Our target was the peptide methionine sulfoxide reductase MsrB: MSEPSTPHDATLRERLTPEQYQVTQHCGTEPPFTGAYWNHKEPGVYRCVCCQTPLFDSQTKFDSGTGWPSFFAAVSETVAVRQDSSHGMVRDEIICKQCQAHLGHVFPDGPKPSGLRYCVNSASLVFEPSAEQA

We began with this nanobody: QVQLQESGGGLVQPGGSLRLSCAASGSSVEKLAMGWYRQDPGKGRELVALINILGLTHYAGSVKGRFTISRDNAKNTVYLEMSSLKPEDTAVYYCNALDLSNPYRAESFWGQGTQVTVSS

Numbering runs sequentially along each chain, without an antibody scheme. Every structure here was predicted, and every binding verdict was computed from those structures rather than measured.

Picture the site as two neighboring patches. The binder's CDR2 lay against target loops around Cys51 and Gln98. Its CDR3 met the target's charged Glu42, Arg47 and Glu128, and paired backbone to backbone with a strand at Phe127. The best design so far served as the reference in each round.

## Round 1: Tyr59Phe and Arg105Gly

Following Tyr59Phe and Arg105Gly, predicted binding fell sharply, and the starting design remained the reference. Binder Tyr59 had no steady contact, whereas Arg105 had formed a salt bridge with target Glu42 and rested against Pro129. Glycine has no side chain for either job, making it the likelier culprit, though the variant could not be placed reliably.

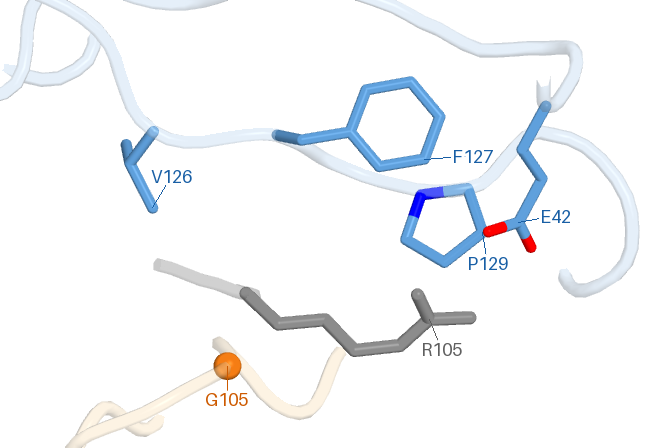
Arg105Gly overlaid on the earlier pose near target Glu42 and Pro129, with the old side chain gray, the new orange and target residues blue. Dashes in these pictures mark polar contacts in a single prediction; the text goes by what most predictions agree on, which may be fewer bonds.

## Round 2: Leu56Met and Ser101Lys

Taken together, Leu56Met and Ser101Lys appeared to favor modelled binding, and both entered the reference. Binder Leu56 had only grazed target His8 and Cys99; the longer, flexible methionine settled against Gln98 and Cys99. Binder position 101 made no steady contact before or after, so methionine offered the more visible explanation, although it was not tested alone.

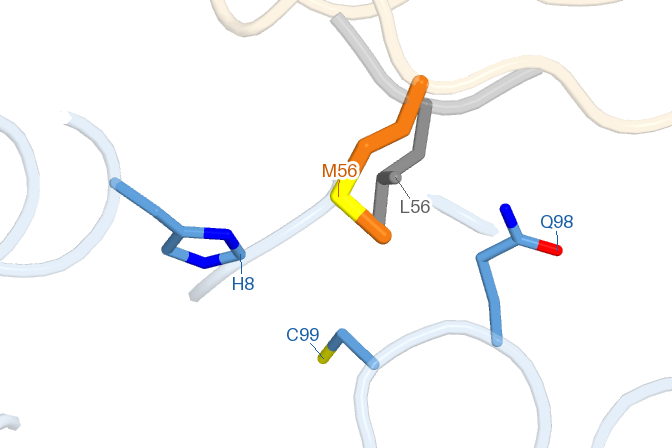
Leu56Met beside target His8, Gln98 and Cys99.

## Round 3: Arg105Asn and Ser108Thr

The Arg105Asn and Ser108Thr variant showed much poorer predicted binding and was dropped. No dependable complex emerged. Short, neutral asparagine could not reproduce the salt bridge to target Glu42, and threonine's extra methyl may have disturbed the hydrogen bond from binder Ser108 to target Glu128.

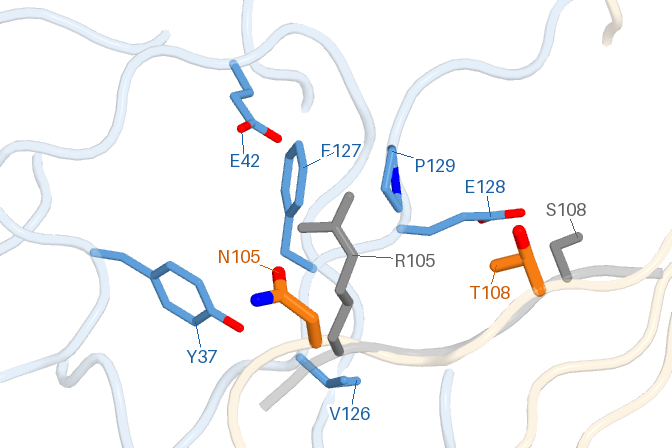
Arg105Asn and Ser108Thr near target Glu42, Glu128 and Pro129.

## Round 4: His58Ser and Leu98Asp

For His58Ser with Leu98Asp, expected affinity fell far below the reference, which stood. The variant's placement was uncertain. Binder His58 had made only glancing contacts, but Leu98 had lain against target Arg47 and Glu128. Aspartate might attract that arginine, yet repulsion from the glutamate could have outweighed any benefit.

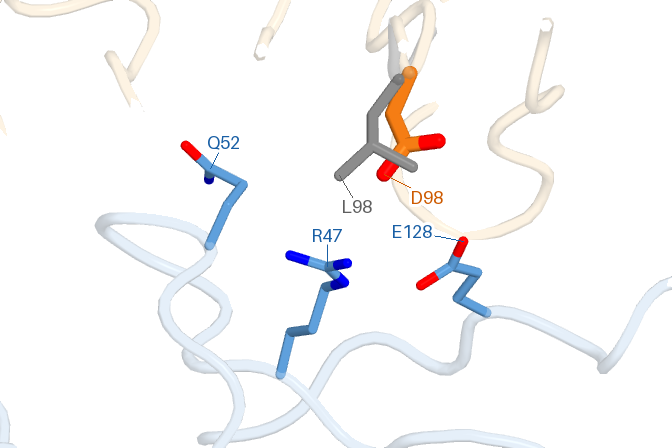
Leu98Asp overlaid on the earlier pose, with target Arg47, Gln52 and Glu128.

## Round 5: Leu98Gln

Following Leu98Gln alone, computed binding was severely impaired, so leucine stayed. There was no trustworthy arrangement to inspect. Since glutamine is neutral, charge was evidently not the only hazard here. Perhaps its long side chain could not position the amide usefully beside target Arg47 and Glu128.

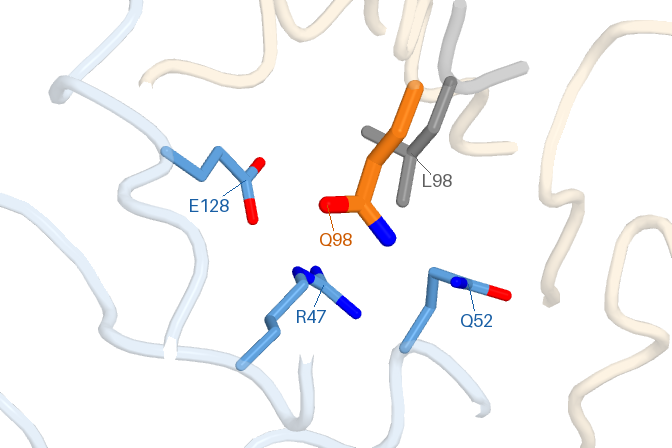
Leu98Gln with target Arg47, Gln52 and Glu128.

## Round 6: Met56Thr and Pro103Asn

As a pair, Met56Thr and Pro103Asn appeared to disfavor predicted binding, and neither was kept. The shorter threonine still met target Gln98 but lost Cys99. Asparagine gave up proline's contact with target Thr17 while adding hydrogen bonds to Gln20 and the Arg15 backbone. Binder Tyr104 also gained a backbone bond to target Phe127. Lost packing and proline rigidity may have cost more than these bonds returned.

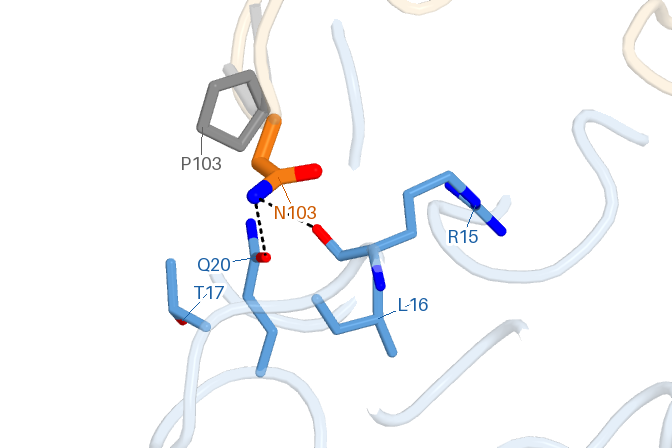
Pro103Asn among target Arg15, Thr17 and Gln20.

## Round 7: Ala106Leu

The Ala106Leu variant showed better modelled binding and became the reference. Leucine retained alanine's backbone hydrogen bond to target Phe127 and its contact with Glu128, and also reached Val126. Covering that hydrophobic side chain while preserving the backbone pairing plausibly explained the gain.

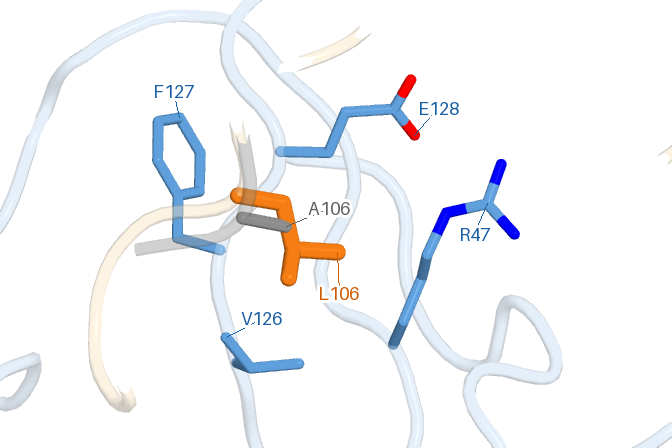
Ala106Leu alongside target Val126, Phe127 and Glu128.

## Round 8: Thr57Ser and His58Leu

With Thr57Ser and His58Leu, expected affinity rose above the reference, and both were carried forward. Binder position 57 kept its backbone hydrogen bond to target Gln98. Histidine had by now rested on target Thr53, whereas leucine merely brushed Thr53, Pro54, Thr78 and Gln98. These contacts did not explain the improvement.

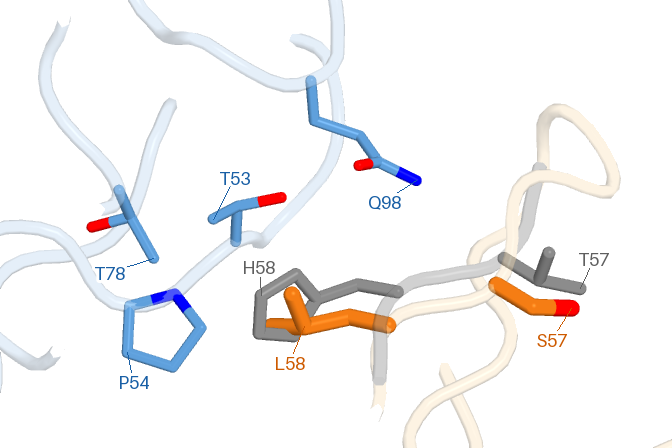
Thr57Ser and His58Leu near target Thr53, Pro54, Thr78 and Gln98.

## Round 9: Leu98Val and Leu106Phe

Following Leu98Val and Leu106Phe, predicted binding weakened, and both leucines stayed. The shorter valine scarcely reached target Arg47 and Glu128. Phenylalanine kept the backbone bond to target Phe127 and spread onto Arg47 and Gln52. Either valine's lost packing or crowding by the ring could have been responsible.

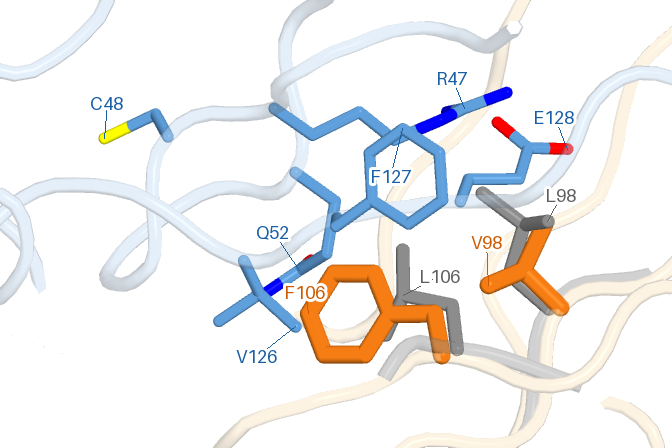
Leu98Val and Leu106Phe with target Arg47, Gln52, Val126 and Glu128.

## Round 10: Ala33Met and Leu58Gly

In combination, Ala33Met and Leu58Gly appeared to disfavor computed binding strongly, and were discarded. The binder found no convincing position. Its small Ala33, in CDR1, had sat against target Gln52, where methionine may not have fitted. Glycine removed leucine's lightly contacting side chain and may also have loosened CDR2.

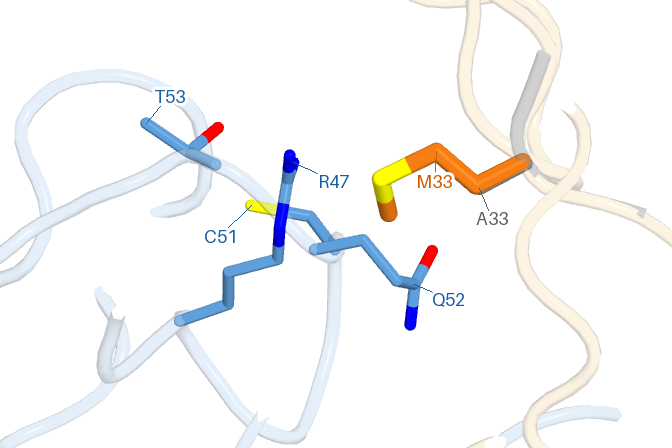
Ala33Met overlaid on the earlier pose, near target Cys51, Gln52 and Thr53.

## Round 11: Asn52Ser and Met56Ile

The Asn52Ser and Met56Ile variant showed essentially unchanged predicted binding, so the reference held. Serine still touched target Cys51 but lost the hydrogen bond to its backbone; isoleucine kept target Cys99 but lost Gln98. Elsewhere, binder Pro103 lost its bond to target Gln20, while binder Ile53 gained one to target Gln52 and two CDR2 leucines added packing. The trades apparently cancelled.

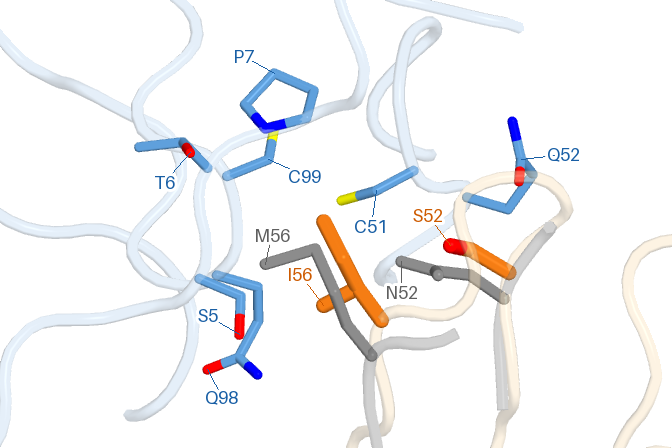
Asn52Ser and Met56Ile near target Cys51, Gln98 and Cys99.

## Round 12: Arg105Tyr

For Arg105Tyr, expected affinity declined from the reference, and arginine stayed. Tyrosine hydrogen-bonded to target Glu42 and lay against it, Phe127 and Pro129, but the salt bridge was gone. This single change gave our clearest suggestion that the positive charge itself mattered.

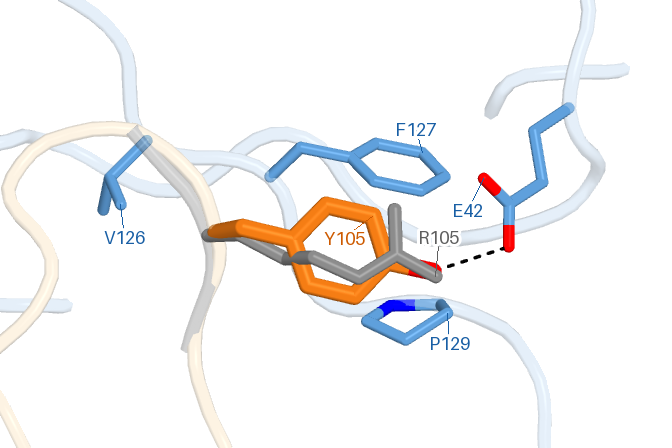
Arg105Tyr beside target Glu42, Phe127 and Pro129.

## Round 13: Asn52Phe and Tyr104Thr

Following Asn52Phe and Tyr104Thr, modelled binding dropped steeply, and neither was retained. The complex was too uncertain to read. Phenylalanine's bulky ring could not replace asparagine's hydrogen bond to the target Cys51 backbone. Binder Tyr104 had bonded to target Tyr37 through its own backbone, which branched threonine may have shifted.

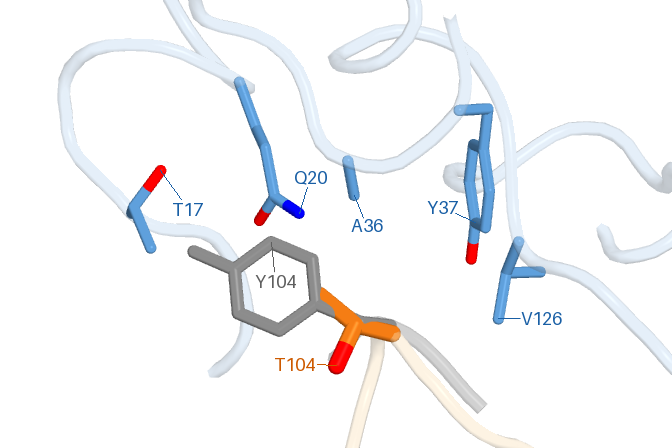
Tyr104Thr near target Gln20, Ala36 and Tyr37.

## Round 14: Leu98Ser and Asp99Glu

Taken together, Leu98Ser and Asp99Glu appeared to favor predicted binding, and both joined the reference. Where leucine had simply leaned on target Arg47 and Glu128, serine hydrogen-bonded to both. Its compact hydroxyl, able to donate and accept, may have fitted where glutamine's amide could not.

Binder position 99 had no steady contact either way, but we could not separate its contribution. The wider interface shifted too: binder Asn52 moved its hydrogen bond to target Thr53, binder Ile53 paired with the target Cys51 backbone, and binder Ala33 and Tyr37 lost their respective contacts with target Gln52 and Arg47.

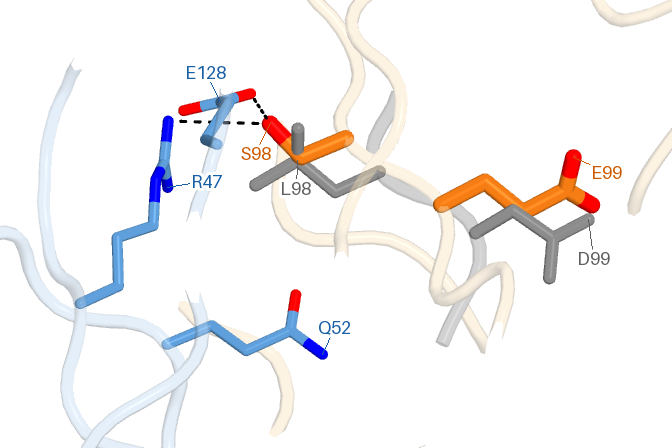
Leu98Ser and Asp99Glu with target Arg47, Gln52 and Glu128.

## Round 15: Leu106Trp

The Leu106Trp variant showed far poorer computed binding and was set aside. It had no reliable bound arrangement. Leucine had already nestled among target Arg47, Gln52, Val126 and Glu128, so tryptophan probably overfilled the space, perhaps breaking the backbone pairing with Phe127.

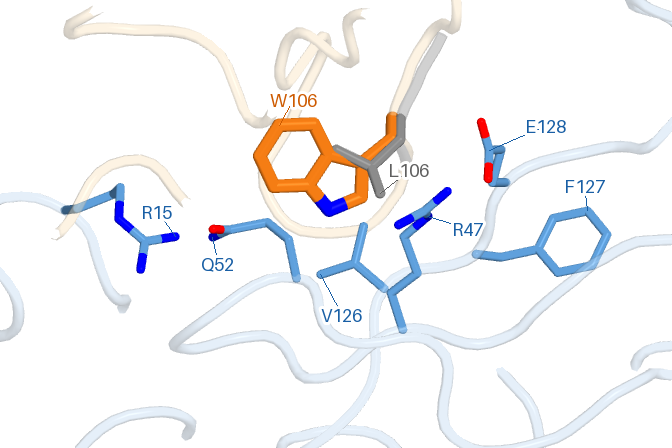
Leu106Trp among target Arg47, Gln52, Val126, Phe127 and Glu128.

## What the target wanted

The best design came from round 14, with predicted binding far better than at the start: QVQLQESGGGLVQPGGSLRLSCAASGSSVEKLAMGWYRQDPGKGRELVALINILGMSLYAGSVKGRFTISRDNAKNTVYLEMSSLKPEDTAVYYCNASELKNPYRLESFWGQGTQVTVSS

It carried Leu56Met, Thr57Ser, His58Leu, Leu98Ser, Asp99Glu, Ser101Lys and Ala106Leu, and its interface was modelled with confidence.

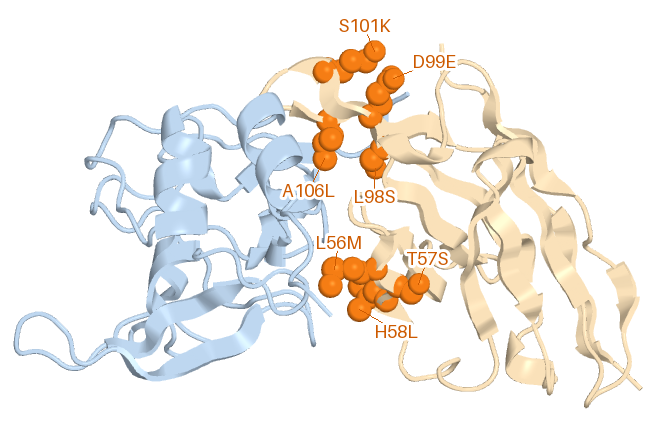
The final complex, with the target pale blue, the binder pale orange and side chains differing from the start as orange spheres.

So what should we take away? In the binder's CDR3, the predictions favored arginine at 105 for target Glu42, and a medium-sized hydrophobic residue at 106, covering target Val126 while its backbone paired with Phe127. Small hydroxyl side chains suited binder positions 98 and 108, both bonding to target Glu128 and the former also to Arg47.

In CDR2, they favored backbone hydrogen bonds to target Cys51 and Gln98, supported by hydrophobic side chains at binder positions 56 and 58. Those two preferences, like serine at 98, emerged from paired changes.

The clearest things to avoid in the binder were losing the charge at 105, glutamine at 98 and tryptophan at 106. Aspartate at 98 and bulk at 33 or 52 were also suspect. Throughout, the predictions seemed to reward fitting size and charge over simply adding contacts.